Substitutions in a minibinder against a Lokiarchaeota MoaD/ThiS family protein

The binder covers a patch of largely nonpolar strand residues and the loops around them, which mix polar and nonpolar side chains. This surface belongs to a MoaD/ThiS family protein from a Candidatus Lokiarchaeota archaeon, and the 76-residue minibinder meets it with two helices and their connecting loop. The structures are predictions, and every verdict on binding is computed from them, not measured.

Target sequence: MSKNKVIQKELIKDKIELEKKAENYINIIVKFLSAWPSAIGNDKTINLSVEKGTSIRELLDFFNEKYGDIFSQVRKKIIILLNSQHVTALDGLDTRVREKDKVVMFLPFEGG

Starting binder: NLFLKFKKRVKKIIKSFGELLKKYQGTFSKKSIEILYDYVVEDVKDIHEEEGSDEKTLQKYLNELRAIYEYYKSLQ

Computed backbone of the complex, before any changes:
């Protein structure tokens, strides 16, 4: 096999492996709504690539690792909507996200 | 059936919105209720654009959301 054919075979193999990894991932939209500190970004919308089968709990763990104590201090107060439905109407934190799902991390201002 | 899918999605949203505000009654500020309400209204409008329904049906559901919003806002 000529050098050019070997290089082309390696490029095709790399493309196939990238396509297989992409098949295991989905794209979701995450929005931090209401009283979030600026370090996280209130009212911001982000596009996130996650593995198929990712749960809401795993998503919270990811943001907890990413933002540290700022996120962990408010984690229990976060109200989570999946496609505008509160996750308690679904499987709670074990609810799994799907392609193009909209996840809202709603952190309310306390009042009375 | 586009109208059936729109109605099913929005009915679930309205039910969830009411149950959420009931569950957290007395906990949310008026500002927080308003922020959540505005988000849900925009999502229903987005679903209407995506799925295609008549304007009369859209307005019916927006009125239901508004009634829920105004009731729980008045309790704060």
């Amino acid at each position: 096999m000529s050098k050019n054919k070997v290089i082309q075979k390696e490029l095709i193999k790399d493309k196939i492996e990238l396509e297989k990894k992409a098949e295991n991932y989905i794209n979701i939209i995450v929005k931090f709504l209401s009283a979030w500190p600026s370090a996280i970004g209130n009212d911001k919308t982000i596009n996130l690539s996650v593995e198929k089968g990712t749960s809401i709990r795993e998503l919270l763990d990811f943001f907890n690792e990413k933002y540290g104590d700022i996120f962990s201090q408010v984690r229990k107060k976060i109200i989570i909507l999946l496609n505008s439905q509160h996750v308690t109407a679904l499987d709670g934190l074990d609810t799994r996200v799907r392609e193009k799902d909209k996840v809202v991390m709603f952190l309310p201002f306390e009042g009375g | 059936n586009l109208f059936l899918k729109f109605k099913k999605r929005v009915k679930k949203i309205i039910k969830s919105f009411g149950e959420l505000l009931k569950k957290y009654q007395g906990t949310f500020s008026k500002k927080s209720i308003e922020i959540l309400y505005d988000y849900v209204v925009e999502d229903v409008k987005d679903i209407h654009e995506e799925e295609g329904s008549d304007e009369k049906t859209l307005q019916k559901y927006l009125n239901e959301l508004r009634a829920i919003y105004e009731y729980y806002k008045s309790l704060q």

Each step is made on the template, meaning the best design so far, and is compared with it. Substitutions always refer to the binder, and they carry forward only when the variant becomes the template.

Step 1 is G26S/S32L. G26 in helix 1 has no stable target contact, while S32 in helix 2 rests on target P108 and hydrogen-bonds to the F109 backbone. The variant ranks higher and becomes the template. L32 lies across target F106, P108, F109 and E110, and binder S29 gains a hydrogen bond to E110. Reaching F106 plausibly helps, although S26, still without a stable contact, may also contribute.

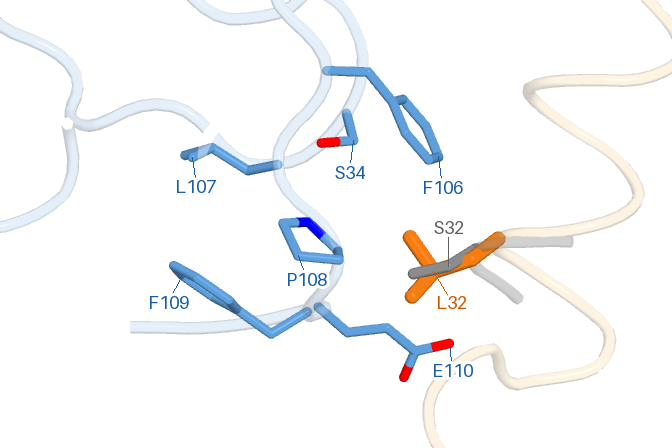
S32L beside target F106, P108, F109 and E110, with the old side chain gray, the new one orange and target residues blue. The close-ups each come from a single predicted structure, whose polar contacts are dashed; a bond that most other predictions lack is treated as absent in the text.

Step 2, I13T/L20K/Y39F, alters both helices. I13 touches target S84, L20 meets target I79 and H86, and Y39 covers target K31, L33 and V104. Predicted binding is greatly reduced, and no reliable bound arrangement emerges. Placing a charge near nonpolar I79 could be costly, but so could shrinking I13 or removing the tyrosine hydroxyl.

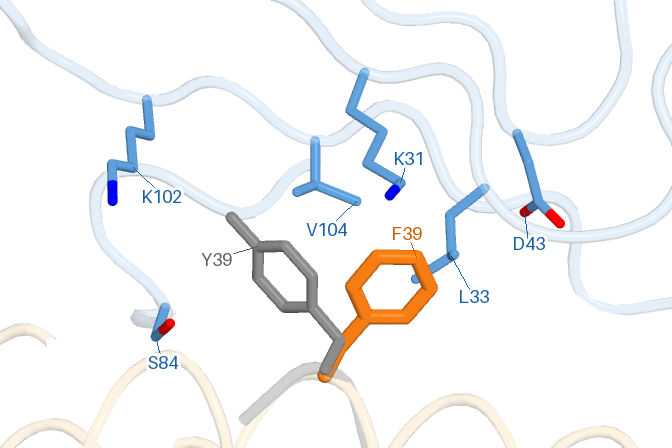
Y39F, overlaid on the template's pose, near target K31, L33 and V104.

Step 3 makes S29P/V40I. S29 in the loop hydrogen-bonds to target E110, and V40 in helix 2 only grazes target S84. The predicted effect is negative. P29 merely brushes target P108 and E110, I40 adds no contact, and binder L32 leaves target F106. Proline removes the hydroxyl and restricts the backbone, which may shift the start of helix 2.

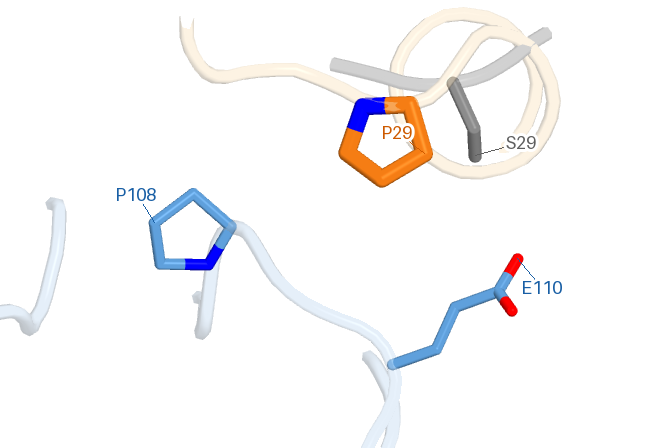
S29P with target P108 and E110.

In step 4, K23L/F28H/L36F, K23 starts at the fringe of target H86, loop residue F28 spans target I79, F106 and P108, and L36 also meets F106. This design ranks far lower. F36 reaches target I79 as well as F106, but neither L23 nor H28 holds a contact. The more polar histidine probably suits this hydrophobic patch poorly, and the bulkier F36 may crowd it.

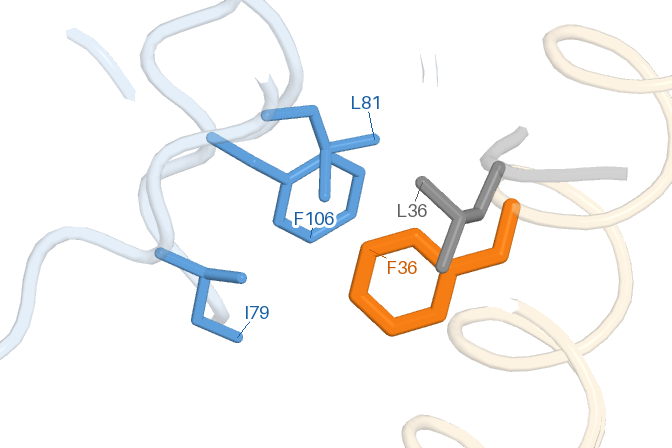
L36F among target I79, L81 and F106.

Step 5 brings K31A/I35E to helix 2, where binder K31 lies against target E110 and I35 against target L33. Predicted binding is essentially unchanged, so the template stays. E35 keeps the L33 contact and hydrogen-bonds to the backbone of target S34, while A31 disengages and binder L32 loses target F109 and E110. The gains and losses may cancel.

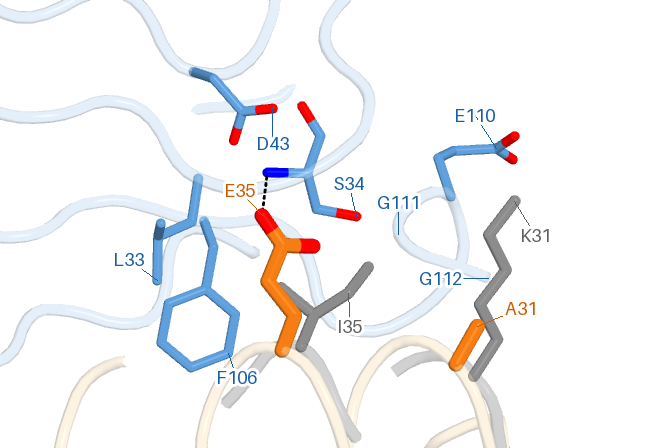
I35E and K31A near target L33, S34 and E110.

Step 6 is L36H/D43E/D46E. L36 contacts target F106, both aspartates form salt bridges with target K102, and binder D43 also hydrogen-bonds to target S84. The combination is expected to reduce affinity sharply. All those interactions survive, so the contacts explain little, though binder Y39 loses target K31. Burying a polar histidine or ordering the longer glutamates could be the cost.

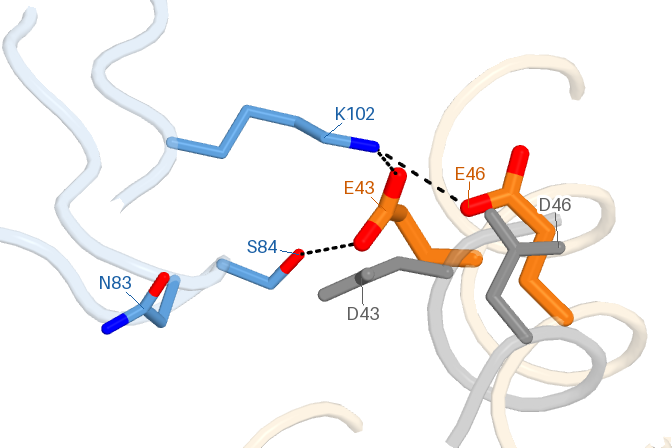
D43E and D46E beside target N83, S84 and K102.

Step 7, Q25K/L32N, replaces a helix 1 glutamine with no lasting target contact and the leucine lying on target F106, P108, F109 and E110. It ranks about the same and is not adopted. K25 stays free. N32 retains all but E110 and hydrogen-bonds to the F109 backbone, suggesting that a similarly sized polar residue can compensate for lost hydrophobicity here.

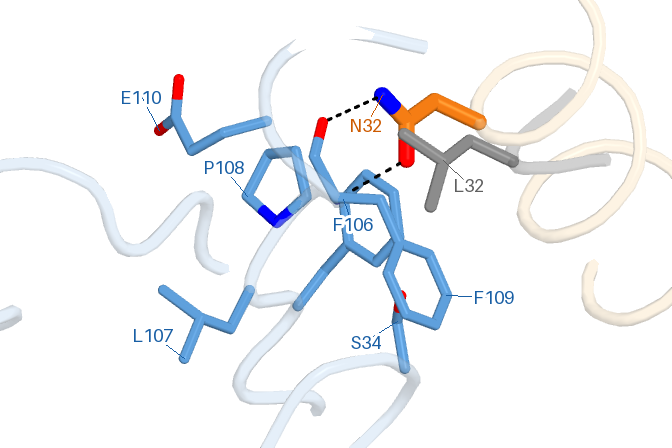
L32N with target F106, P108, F109 and E110.

Step 8 exchanges two tyrosines through Y24H/Y39K. Y24 sits on target I79, and Y39 on target K31, L33 and V104. The predicted effect is strongly negative, and the binder cannot be placed with confidence. Lysine may be repelled by target K31 and nearby K102, while histidine offers I79 less nonpolar surface.

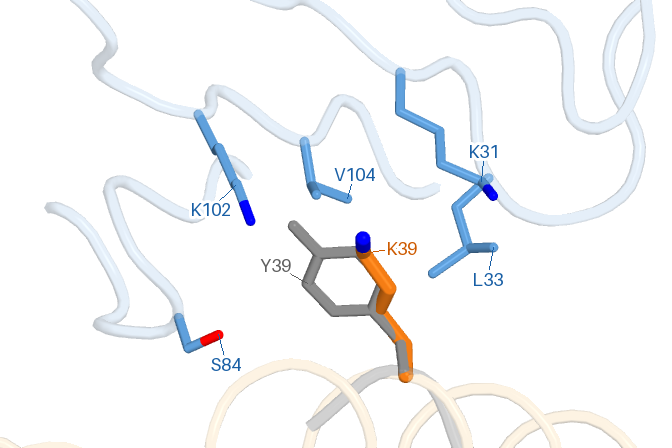
Y39K, overlaid on the template's pose, near target K31, L33, V104 and K102.

Step 9 applies I13N/S16A/Y24R to helix 1. I13 touches target S84, S16 touches target Q85 and hydrogen-bonds to the H86 backbone, and Y24 meets target I79. Predicted binding is reduced. N13 adds a hydrogen bond to Q85 and R24 still reaches I79, but alanine cannot keep the bond to H86. That loss may matter, along with the broken salt bridge between binder D43 and target K102.

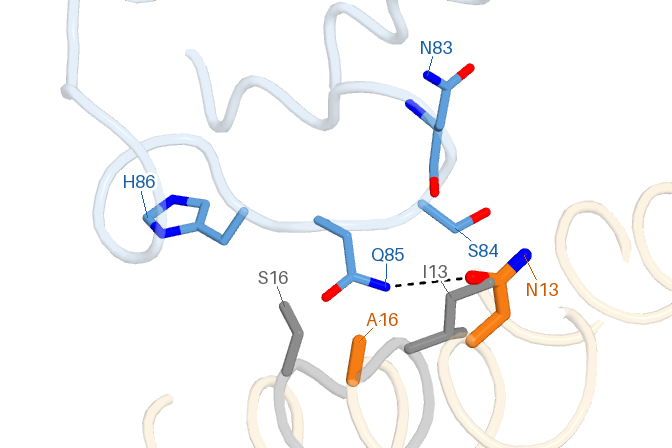
I13N and S16A along target S84, Q85 and H86.

Step 10 is F28V/L32F. F28 covers target I79, F106 and P108, and L32 shares the latter two while extending to target F109 and E110. The variant ranks lower. V28 reaches only P108, and F32 picks up target S34 and A35 but leaves F106. The new ring apparently cannot replace the old one, and both salt bridges to target K102 also disappear.

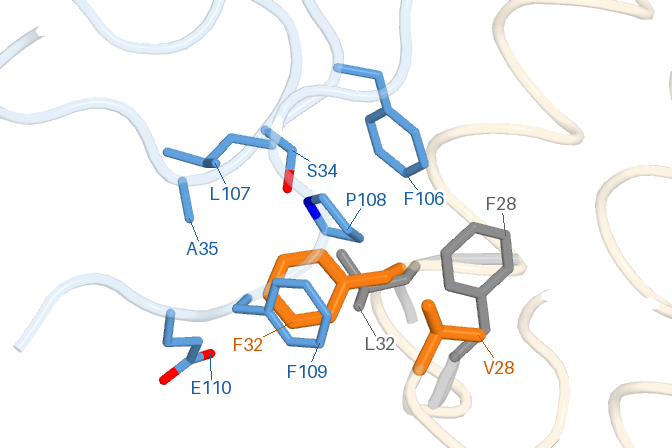
L32F and F28V near target S34, A35, F106 and P108.

Step 11, I13H/L32R, changes the isoleucine beside target S84 and the leucine over target F106, P108, F109 and E110. A large reduction in affinity is expected. Yet H13 hydrogen-bonds to S84, and R32 bonds to target S34 and the F109 backbone and pairs with E110. These polar interactions may not repay the cost of shedding water, and the P108 contact at position 32 is gone.

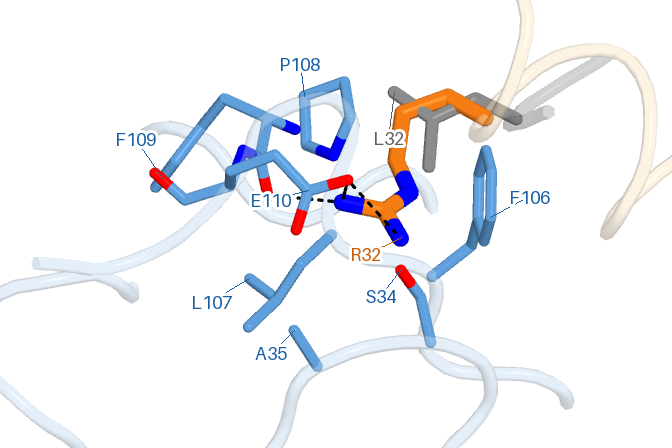
L32R among target S34, P108, F109 and E110.

Step 12 makes F28I/Y39Q, replacing the ring on target I79, F106 and P108 and the ring on target K31, L33 and V104. Predicted binding is much reduced. I28 has no persistent contact, and Q39 offers just a hydrogen bond to target K31. Losing broad aromatic packing at both sites is the likely cause.

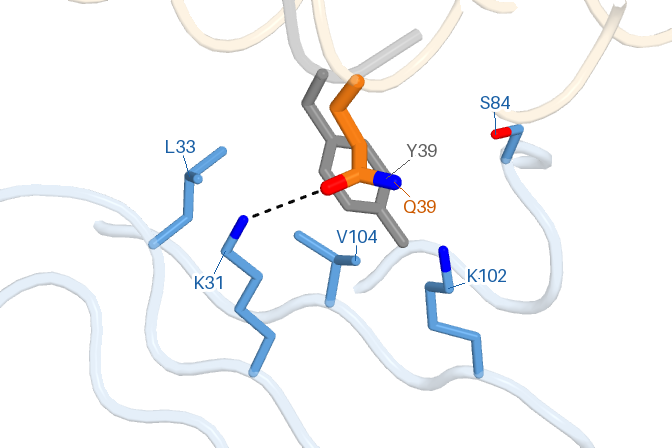
Y39Q with target K31, L33 and V104.

Step 13 puts L36I/V40I/D43F into helix 2. L36 contacts target F106, V40 skims target S84, and binder D43 hydrogen-bonds to S84 and pairs with target K102. Predicted binding is improved, making this the template. F43 lies against target N83, S84 and K102, while the isoleucines keep their predecessors' contacts and binder Y39 retains only target V104. A ring against the lysine's hydrocarbon stem may outweigh the lost salt bridge, though no variant isolates it.

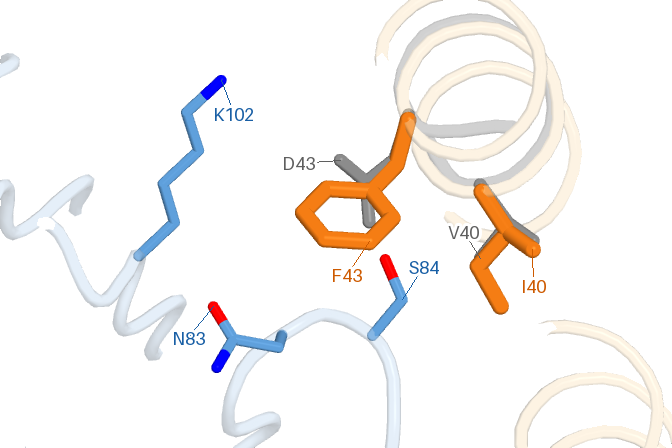
D43F and V40I beside target N83, S84 and K102.

Step 14 is K12H/I13T/S29R. K12 leans on target Q85 and I13 on target S84, while S29 now scarcely reaches target E110. The predicted effect is negative. H12 and T13 hydrogen-bond to Q85 and S84 respectively, and R29 finds no stable partner. Binder S16 loses its bond to the target H86 backbone, perhaps because the new bonds reposition helix 1.

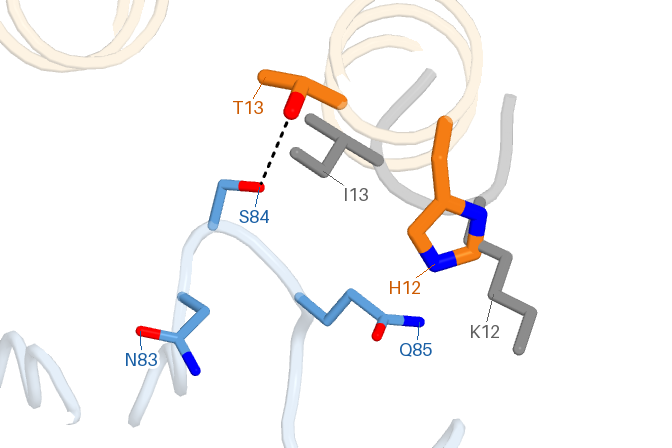
I13T and K12H with target N83, S84 and Q85.

Step 15, S16A/I35L, involves the serine that touches target Q85 and bonds to the H86 backbone, and the isoleucine on target L33 and S34. The design ranks far lower, with no dependable model of the complex. The missing hydroxyl is a reasonable suspect, but S16A accompanies a smaller drop in step 9, so leucine's shape or the different template may matter too.

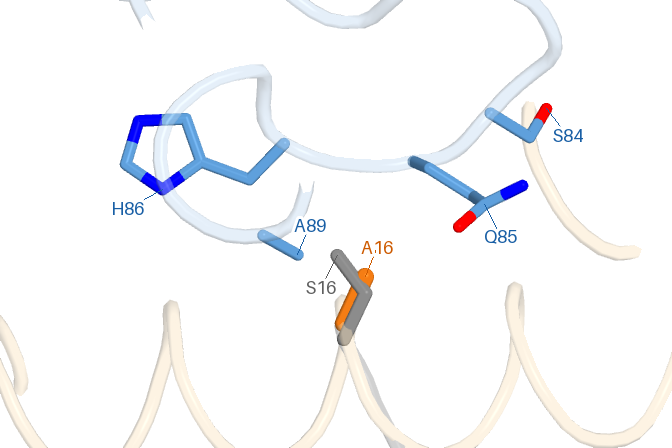
S16A, overlaid on the template's pose, near target Q85 and H86.

Step 16 combines Y24M/I35M/F43L. Y24 contacts target I79, I35 target L33 and S34, and F43 target N83, S84 and K102. These substitutions are expected to reduce affinity greatly. The binder's placement is too uncertain to assign contacts, but trading two rings and a branched residue for smaller or more flexible side chains could loosen the fit.

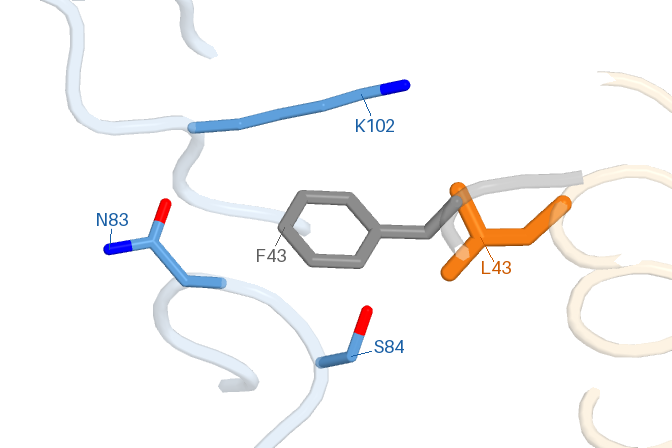
F43L beside target N83, S84 and K102.

In step 17, S16T/L32H, S16 begins bonded to the target H86 backbone and L32 rests on target F106 and P108. The predicted effect is strongly negative. H32 preserves both contacts, whereas T16 touches target Q85 without making the backbone bond. Threonine's extra methyl may misdirect its hydroxyl, and histidine may suit the nonpolar surface less well.

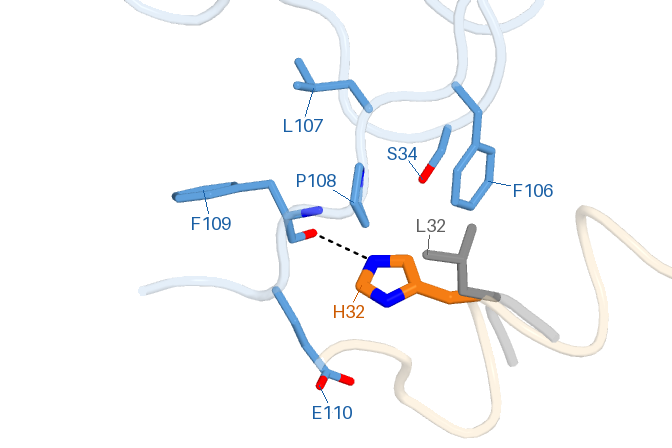
L32H with target F106, P108 and F109.

Step 18 is S16L/I40L, changing the serine at target Q85 and H86 and the isoleucine at the edge of target S84. It ranks much lower. L40 remains peripheral, while L16 contacts target L81, S84 and H86, and binder L20 loses H86. The added bulk seems a poor exchange for serine's hydrogen bond.

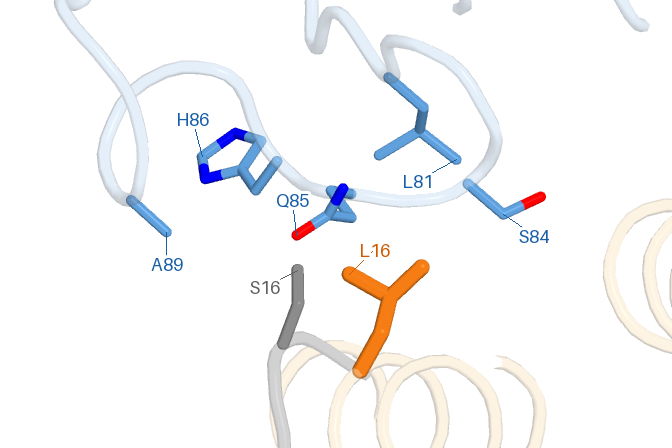
S16L among target L81, S84, Q85 and H86.

Step 19 makes K23H/F43L/D46S. K23 lightly contacts target T88, F43 covers target N83, S84 and K102, and D46 just reaches K102. Predicted binding is sharply reduced, and no trustworthy pose results. Because the other two positions are marginal, suspicion falls on the lost ring, as in step 16, though removing a negative charge near K102 could contribute.

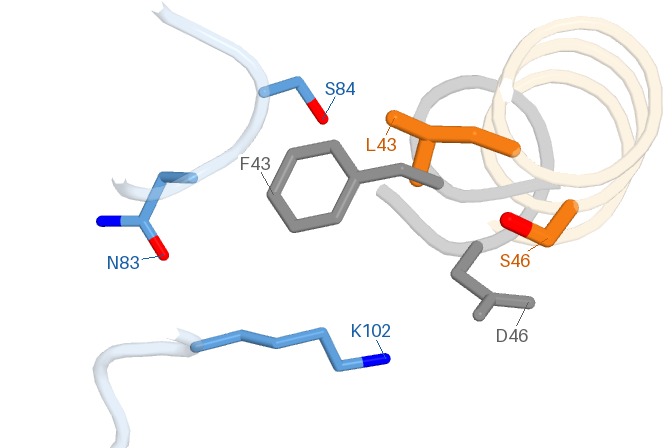
F43L and D46S near target N83, S84 and K102.

The best design overall comes from step 13 and carries G26S/S32L/L36I/V40I/D43F. It ranks far higher than the starting binder, and its interface is predicted with confidence.

Final binder: NLFLKFKKRVKKIIKSFGELLKKYQSTFSKKLIEIIYDYIVEFVKDIHEEEGSDEKTLQKYLNELRAIYEYYKSLQ

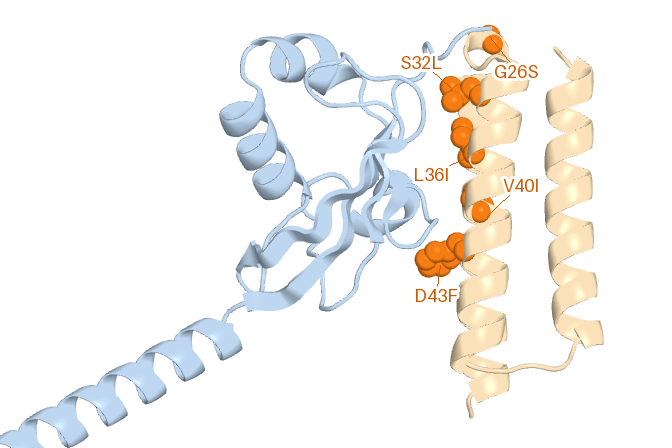
The final complex, with the target pale blue, the binder pale orange and side chains that differ from the start as orange spheres.

The predictions favor nonpolar cover over target I79, F106 and P108, supplied by binder Y24, F28, L32 and I36. Because every step changes several residues, individual preferences remain inferences. Position 28 appears to need phenylalanine's reach. Position 32 suits a medium side chain, either leucine or a backbone-bonding asparagine, whereas variants with phenylalanine, arginine or histidine there rank lower. Further along helix 2, the favored residues are tyrosine at 39 against target V104 and phenylalanine at 43 against target N83, S84 and K102. Position 35 meets target L33 and S34 with isoleucine, and glutamate appears tolerated.

Along target S84 to H86, the predictions favor isoleucine at binder position 13, leucine at 20 and a small serine at 16 that bonds to the H86 backbone. They argue against replacing that serine, removing the interface's aromatic rings, or giving up nonpolar packing simply to add hydrogen bonds and salt bridges.